A nanobody against the PTS lactose/cellobiose transporter subunit IIA

The surface our nanobody covers is a stretch of helices on subunit IIA of the PTS lactose/cellobiose transporter from Bacillota, where greasy side chains lie among polar and charged ones. Every structure and outcome here is computed rather than measured.

The target: MSEKVVQSAMAIILHAGDARVACKEALDAIAESDFVRAEEKLKEAQGKITEAHKVQTDAIQGETRGEESEYSLLFAHAQDTLMTIYSEINIAKQMFKIMKAFNARLAALEK

The starting nanobody: QVQLQESGGGVVGPGGSLRLACAFSGRTSSIWEKAWFRQTPGEERDFVAAIHTIIGLTSYGDFVEGRFTITRDNAKNTVNLQMNFLKPEDTADYYCAAYDRGSGKVAFQYWGQGTQVTVSS

Predicted structure:
């Protein structure tokens, strides 16, 4: 049973990590003023973090049915990692809005 | 101790809509997940939807297929389930549940009494 919780924790961390990679790619695209690719990468990051949350929910549901639950530092770490990476994605979404507006102003000035 | 009370169940025709609500009371500060489950007689509980109480992420059971939406209302301390395009197979008792991160256990610890949803012609 603790093996299932460990496997779930590892899956949460991996999905959240994949979301972080996509988020980094979105930020790189913002820096290049490629807002189409940035938006695509932000959508990918959102999808991957949503999968991480589903793994967490499934793990909680599965342990509830089994009635064997014990404290797991690894699972707690996975939950905190999920929240941290989600916060990074939200910040990146705000940066997208800000830089898109700023880039439009710069383009107008360059004319 | 956290108390949960469902409402909004009823009888509706196929393709109809219902909105379920779950009211929370008691100490909720360490509740990190709120969820809806359903159960038909003789079957295990089936996961419907969940929302993370702090960050607002949601997830759904595969059978939902975009028909249901879980939301929260912080002012009323409720979690709602909007159910659209209901099918006869959605007929079940619907339960809300809460996961307490502070318990140290990986399980939903608190459950409501349930509200019946019946989809029939």
């Amino acid at each position: 049973m603790s093996e299932k919780v460990v496997q779930s924790a590892m899956a949460i961390i991996l999905h959240a990590g994949d979301a972080r990679v996509a988020c980094k790619e979105a930020l790189d695209a913002i820096a290049e003023s490629d807002f189409v690719r940035a938006e695509e990468k932000l959508k990918e990051a959102q999808g991957k973090i949503t999968e991480a949350h589903k793994v967490q929910t499934d793990a909680i549901q599965g342990e509830t049915r089994g009635e064997e639950s014990e404290y797991s530092l690894l699972f707690a770490h996975a939950q905190d990692t999920l929240m941290t990476i989600y916060s990074e994605i939200n910040i990146a979404k705000q940066m997208f809005k800000i830089m898109k507006a700023f880039n439009a102003r710069l383009a107008a000035l360059e004319k | 101790q956290v108390q949960l009370q469902e409402s909004g169940g009823g009888v509706v025709g196929p393709g109809g809509s219902l909105r379920l609500a779950c009211a929370f009371s008691g100490r909720t500060s360490s509740i990190w997940e709120k969820a809806w489950f359903r159960q038909t007689p003789g079957e295990e509980r089936d996961f419907v939807a969940a929302i993370h109480t702090i960050i607002g992420l949601t997830s759904y059971g595969d059978f939902v297929e975009g028909r249901f939406t879980i939301t929260r209302d912080n002012a009323k301390n409720t979690v709602n389930l909007q159910m659209n395009f209901l099918k006869p197979e959605d007929t079940a008792d619907y339960y809300c549940a809460a996961y307490d991160r502070g318990s140290g256990k990986v399980a939903f610890q608190y459950w409501g009494q349930g509200t019946q949803v019946t989809v029939s012609s």

Residues are numbered sequentially along each chain, not by an antibody scheme. Edits are always to the binder, and each trial is compared with the running best, initially this starting design.

Trial 1. We begin with His52Asn/Val106Ile. In CDR2, His52 rests on the target's His53 and Met83; in CDR3, Val106 touches the target's Ile60 and Phe75. Given these edits, predicted binding rises, and both are carried forward. Asn52 only grazes the old partners, while Ile106 keeps its own and adds the target's Val5 and Glu63. The extra carbon may fill this largely hydrophobic patch better, though either edit could be responsible.

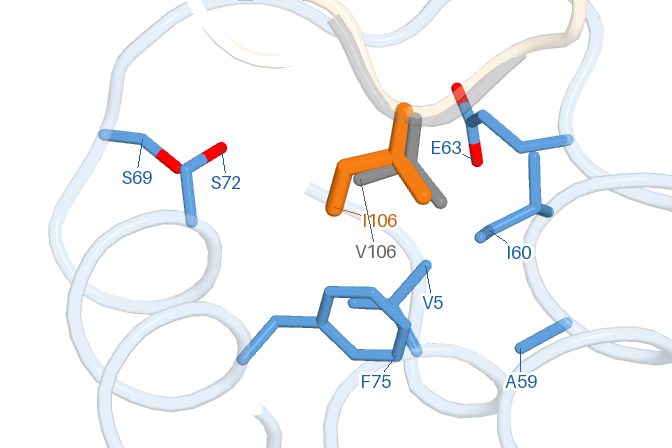
Val106Ile, with the old side chain gray, the new one orange and target residues blue, including Val5, Ile60, Glu63 and Phe75. Throughout, dashed lines are the polar contacts of just the one model drawn; the description keeps to bonds found in a majority of the models.

Trial 2. Next comes Tyr99Asn/Phe108Met, both in CDR3. Tyr99 lies against the target's Ile60 and hydrogen-bonds to its Gln79, while Phe108 covers the target's Thr57, Ile60 and Gln61. Our annotation is that the pair makes the nanobody bind far worse in the prediction, so we drop it. No reliable pose emerges. Removing both aromatic rings around the target's Ile60 probably costs too much packing.

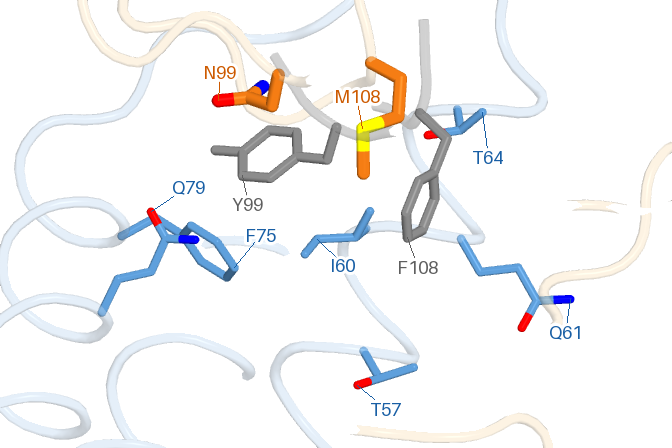
Tyr99Asn/Phe108Met near the target's Thr57, Ile60, Gln61 and Gln79.

Trial 3. Now consider Trp32Tyr/Ile55Leu. Trp32, in CDR1, hydrogen-bonds to the target's Gln56 and leans on its Gln79 and Met83. Ile55, in CDR2, touches the target's Tyr86 and Ser87. This variant is predicted to gain affinity, and it becomes the running best. Tyr32 sits against Gln79 and bonds to its backbone, while Leu55 adds Met83 to its partners. Leucine branches farther from the backbone and may fit here better, but the edits are not tested apart.

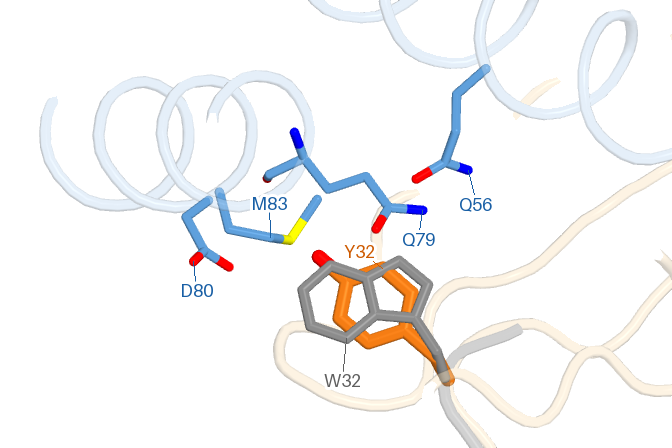
Trp32Tyr beside the target's Gln56, Gln79 and Met83.

Trial 4. We turn to Gly56Ser/Arg101His. Gly56 just brushes the target's Tyr86. Arg101, in CDR3, forms a salt bridge with the target's Asp80, and both touches and hydrogen-bonds to its Ala76 and Gln79. Grafting these edits onto the running best greatly loosens its modelled grip, and neither is kept. The binder has no dependable placement. Histidine, shorter and mostly neutral, probably cannot replace the salt bridge, though losing a flexible glycine may also matter.

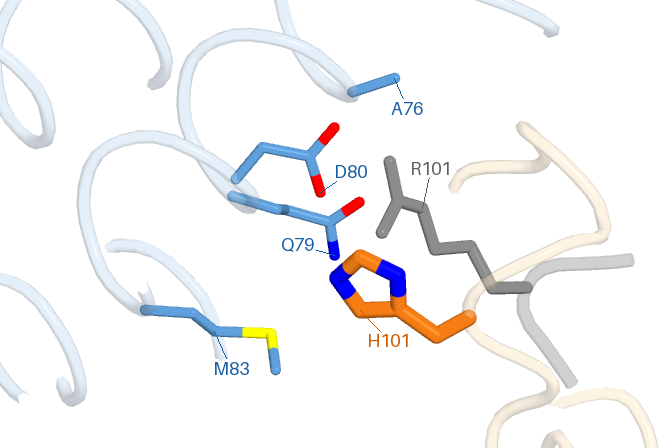
Arg101His with the target's Ala76, Gln79 and Asp80.

Trial 5. Here we try Glu33Lys/Asn52His. Glu33, in CDR1, hydrogen-bonds to the target's His53 and Gln56, and Asn52 now touches the target's Met83. What the pair produces is much weaker predicted binding, so we leave it behind. The complex is too uncertain to read. Since the starting design docks with His52, suspicion falls on the charge reversal: lysine cannot accept hydrogen bonds as glutamate does.

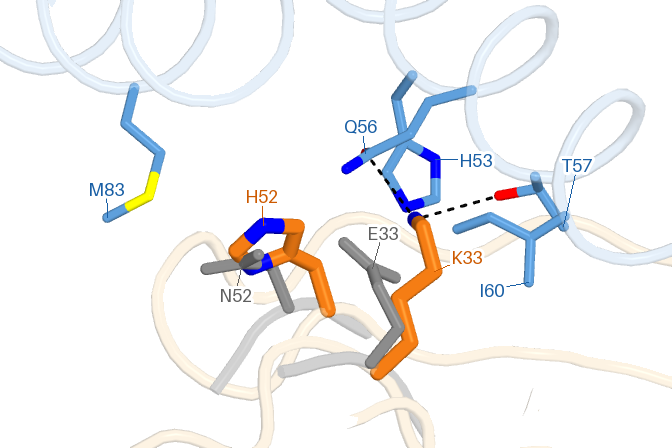
Glu33Lys/Asn52His facing the target's His53, Gln56 and Met83.

Trial 6. The edits are Ser59Asp/Tyr99Arg. Ser59, in CDR2, hydrogen-bonds to the target's His53 and lies against its Lys54; Tyr99 spans the target's Ile60 and Gln79. With these edits, computed binding drops steeply, and the running best stands. There is no trustworthy pose. Aspartate near a lysine looks attractive, but a charged arginine beside the target's Ile60 may be costly, and either new charge could be at fault.

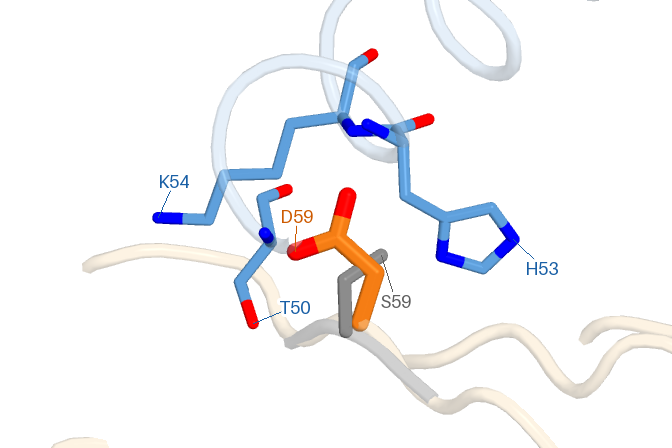
Ser59Asp, laid onto the earlier design's pose, near the target's Thr50, His53 and Lys54.

Trial 7. Take Leu57Pro/Phe108Leu. Leu57, in CDR2, nestles among the target's Ile49, His53, Met83 and Tyr86. Phe108 covers the target's Thr57, Ile60 and Gln61, and its backbone bonds to Thr64. We annotate this pair as making the nanobody bind far worse in the model, and discard it. No convincing complex forms. Proline shortens the side chain and may distort the backbone, while leucine at 108 lacks the ring's broad face.

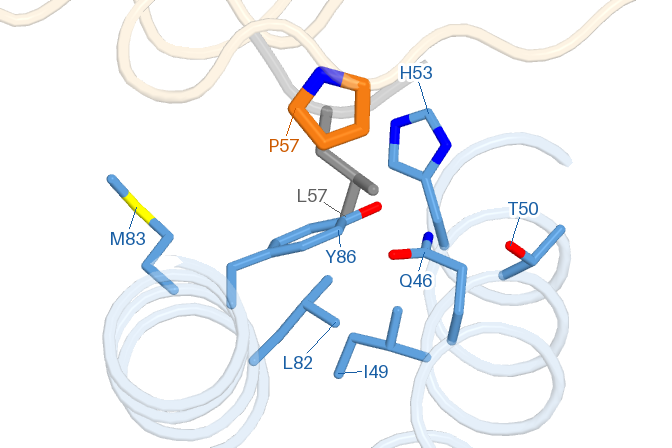
Leu57Pro among the target's Ile49, His53, Met83 and Tyr86.

Trial 8. We move to Ser59Asn/Lys105Arg. Ser59 contacts the target's His53 and Lys54, while Lys105, in CDR3, only skims the target's Ser69. The variant is expected to gain affinity, and we carry both edits forward. Asn59 keeps the old contacts and adds a hydrogen bond to the target's Thr57, as does the binder's Glu33. Arg105 remains peripheral. The longer reach of the neutral amide is a plausible explanation, although it is not isolated.

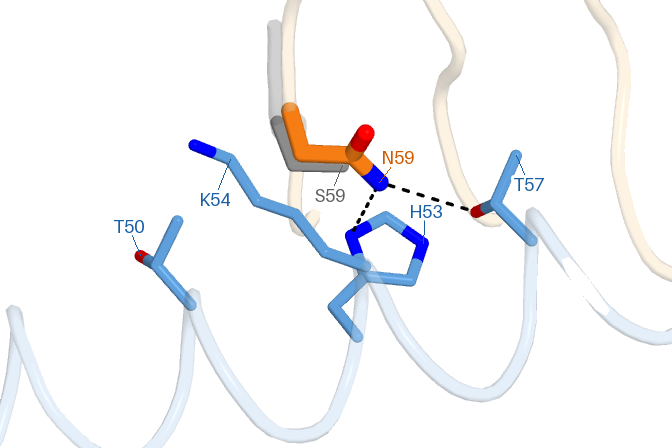
Ser59Asn beside the target's His53, Lys54 and Thr57.

Trial 9. Next is Asn59Trp/Ile106Glu. Asn59 bonds to the target's His53 and Thr57, and Ile106 fits against the target's Val5, Ile60 and Phe75. Putting these onto the running best loosens its predicted grip severely, so both go. The binder finds no credible position. Tryptophan may crowd a small polar site, and glutamate would bring a charge into a greasy one.

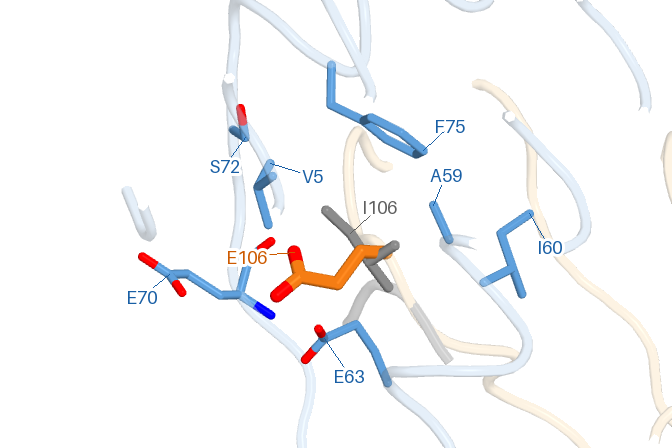
Ile106Glu with the target's Val5, Ile60, Glu63 and Phe75.

Trial 10. Now we try Asn52His/Asn59Ser/Ala107Ser/Gln109Asn. Asn52 touches the target's Met83, and Asn59 bonds to its His53 and Thr57. In CDR3, Ala107 grazes the target's Ile60, and Gln109 has no lasting partner. The result is weaker modelled binding, and none is kept. His52 regains the target's His53 and Ser107 bonds to its Glu63, but Ser59 hardly reaches His53 or Thr57. Those lost hydrogen bonds may outweigh the gains, consistent with trial 8.

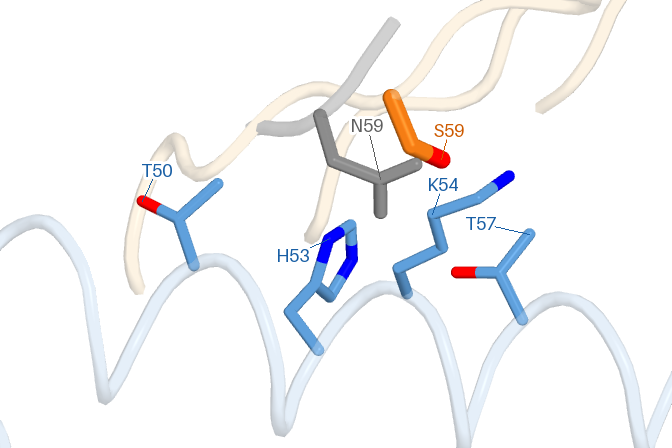
Asn59Ser near the target's His53, Lys54 and Thr57.

Trial 11. Consider Thr53Ser/Phe108Tyr. The binder's Thr53, in CDR2, makes no consistent contact, while Phe108 rests on the target's Ile60 and Gln61. Given this pair, predicted binding stays about level, and the running best is unchanged. Ser53 stays free, and Tyr108 keeps the same packing, with a backbone bond to the target's Thr64. Preserving the ring seems to preserve the fit.

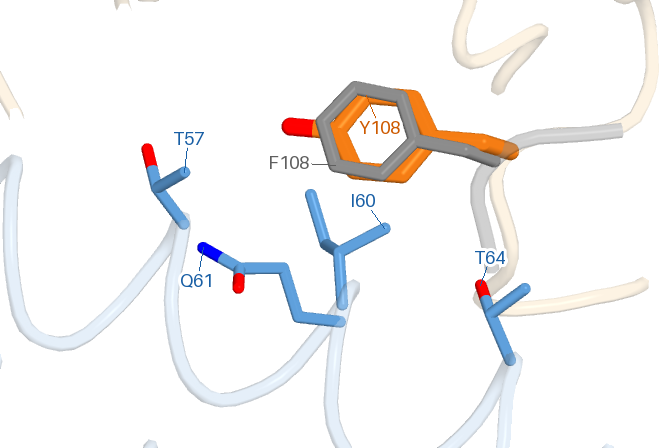
Phe108Tyr with the target's Ile60, Gln61 and Thr64.

Trial 12. Then comes Ile54Gly/Phe108Tyr. Ile54, in CDR2, has no regular partner, and Phe108 lies on the target's Ile60 and Gln61. The annotation is that the nanobody is predicted to bind much as before, so we do not adopt the pair. Gly54 also stays clear, and Tyr108 packs as phenylalanine does. The side chain at 54 appears dispensable.

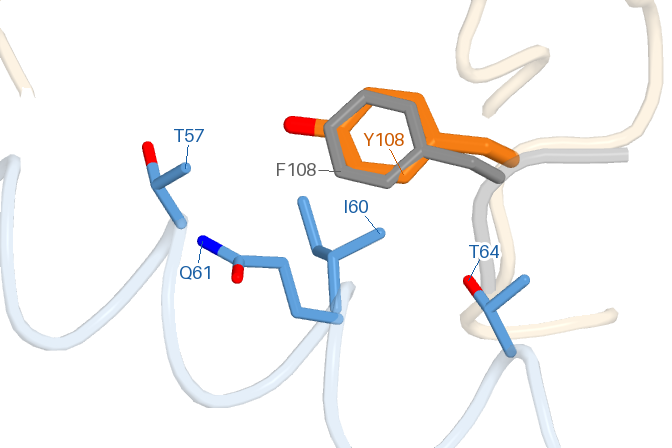
Phe108Tyr against the target's Thr57, Ile60 and Gln61.

Trial 13. We try Ser30Gly/Phe108Tyr. Ser30, in CDR1, makes no persistent contact; Phe108 again meets the target's Ile60 and Gln61. This variant is predicted to keep roughly the affinity of the running best, which stays in place. Gly30 finds no partner and Tyr108 keeps the old ones, so the interface probably has little to respond to.

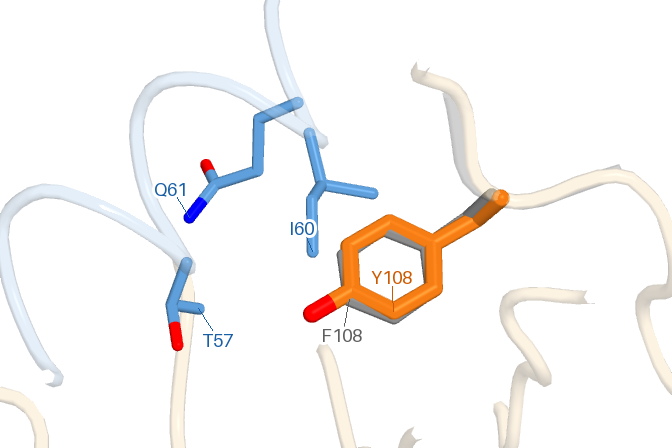
Phe108Tyr alongside the target's Thr57, Ile60 and Gln61.

Trial 14. Here is Leu57Phe/Tyr99His/Gly104His/Arg105Lys. Leu57 sits among the target's Ile49, His53, Met83 and Tyr86, and Tyr99 contacts the target's Ile60 and Gln79. Gly104 bonds backbone to backbone with the target's Tyr71, and Arg105 brushes its Ser69. Grafting this set on greatly loosens the computed grip, and we set it aside. Both histidines keep the old contacts, Lys105 gains a salt bridge to the target's Glu68, and Phe57 trades the target's Ile49 for Leu82. Poor fit of that ring is possible, but the contacts do not explain so large a loss.

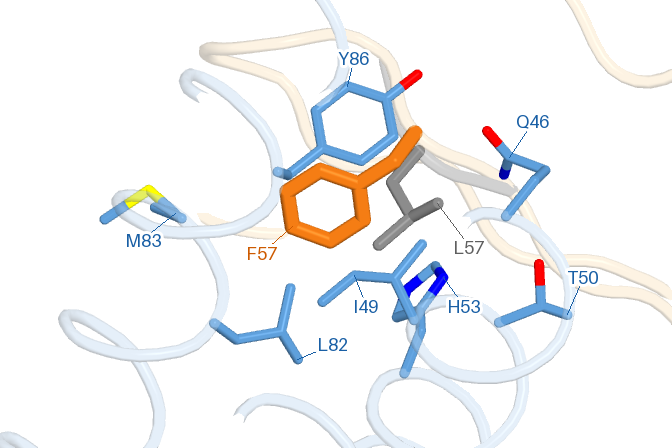
Leu57Phe among the target's Ile49, His53, Leu82, Met83 and Tyr86.

Trial 15. We take Leu55Trp/Leu57Phe. Both leucines touch the target's Met83 and Tyr86, with Leu55 also reaching its Ser87, and Leu57 its Ile49 and His53. What these edits yield is far weaker predicted binding, so the leucines stay. Trp55 keeps the same partners, while Phe57 again trades Ile49 for Leu82, and the binder's Asn52 again loses the target's Met83. The repetition suggests that phenylalanine disturbs this packing, though it is never tested alone.

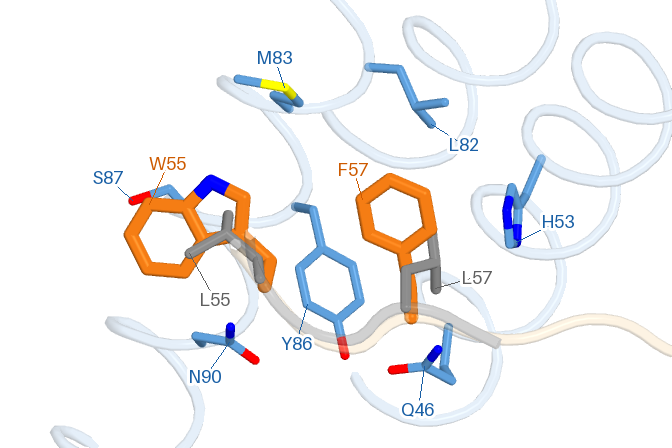
Leu55Trp/Leu57Phe near the target's His53, Leu82, Met83, Tyr86 and Ser87.

Trial 16. Now consider Tyr32Ser/Thr53Ser/Ile54Gly/Phe108Tyr. Tyr32 leans on the target's Gln79 and bonds to its backbone, the binder's Thr53 and Ile54 have no stable partners, and Phe108 covers the target's Ile60 and Gln61. With this set, predicted binding rises, and all are kept. Positions 32, 53 and 54 make no steady contact, Tyr108 packs as before, and the binder's Tyr99 now also packs against Gln79. Only Tyr32Ser is absent from the level trials, so it may make room for Tyr99, but the combination could matter, and the contacts leave the gain largely unexplained.

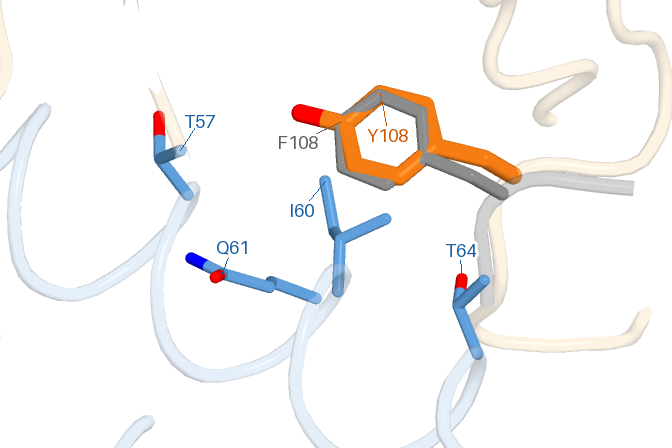
Phe108Tyr with the target's Thr57, Ile60, Gln61 and Thr64.

That design is the overall best, predicted to bind far better than the start, with a confidently modelled interface. It carries Trp32Ser/His52Asn/Thr53Ser/Ile54Gly/Ile55Leu/Ser59Asn/Lys105Arg/Val106Ile/Phe108Tyr.

Its sequence: QVQLQESGGGVVGPGGSLRLACAFSGRTSSISEKAWFRQTPGEERDFVAAINSGLGLTNYGDFVEGRFTITRDNAKNTVNLQMNFLKPEDTADYYCAAYDRGSGRIAYQYWGQGTQVTVSS

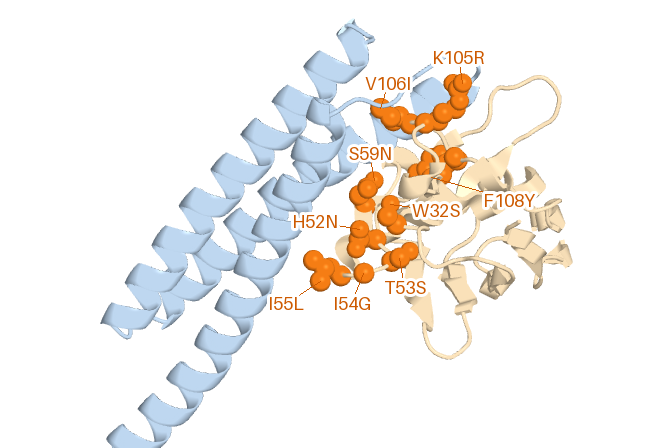
The whole final complex, with the target pale blue, the binder pale orange and side chains that differ from the start as orange spheres.

So what does this target want? The predictions favor leucines at binder positions 55 and 57 against the target's Met83 and Tyr86, with Asn52 alongside. Around the target's Ile60, they favor isoleucine at 106, tyrosine at 99, and phenylalanine or tyrosine at 108. The binder's framework residues Phe37 and Phe47 add packing on the target's Gln61 and Thr57.

For polar contacts, they favor the binder's Glu33 bonding to His53 and Gln56, its Asn59 bonding to His53 and Thr57, and its Arg101 pairing with Asp80. Binder positions 30, 32, 53 and 54 can be small.

Remembering that every edit comes with others, the predictions argue against reversing the charge at 33, removing it at 101, or introducing one at 59, 99 or 106. They also disfavor losing the rings at 99 and 108, proline at 57, and bulky aromatics at 55, 57 or 59.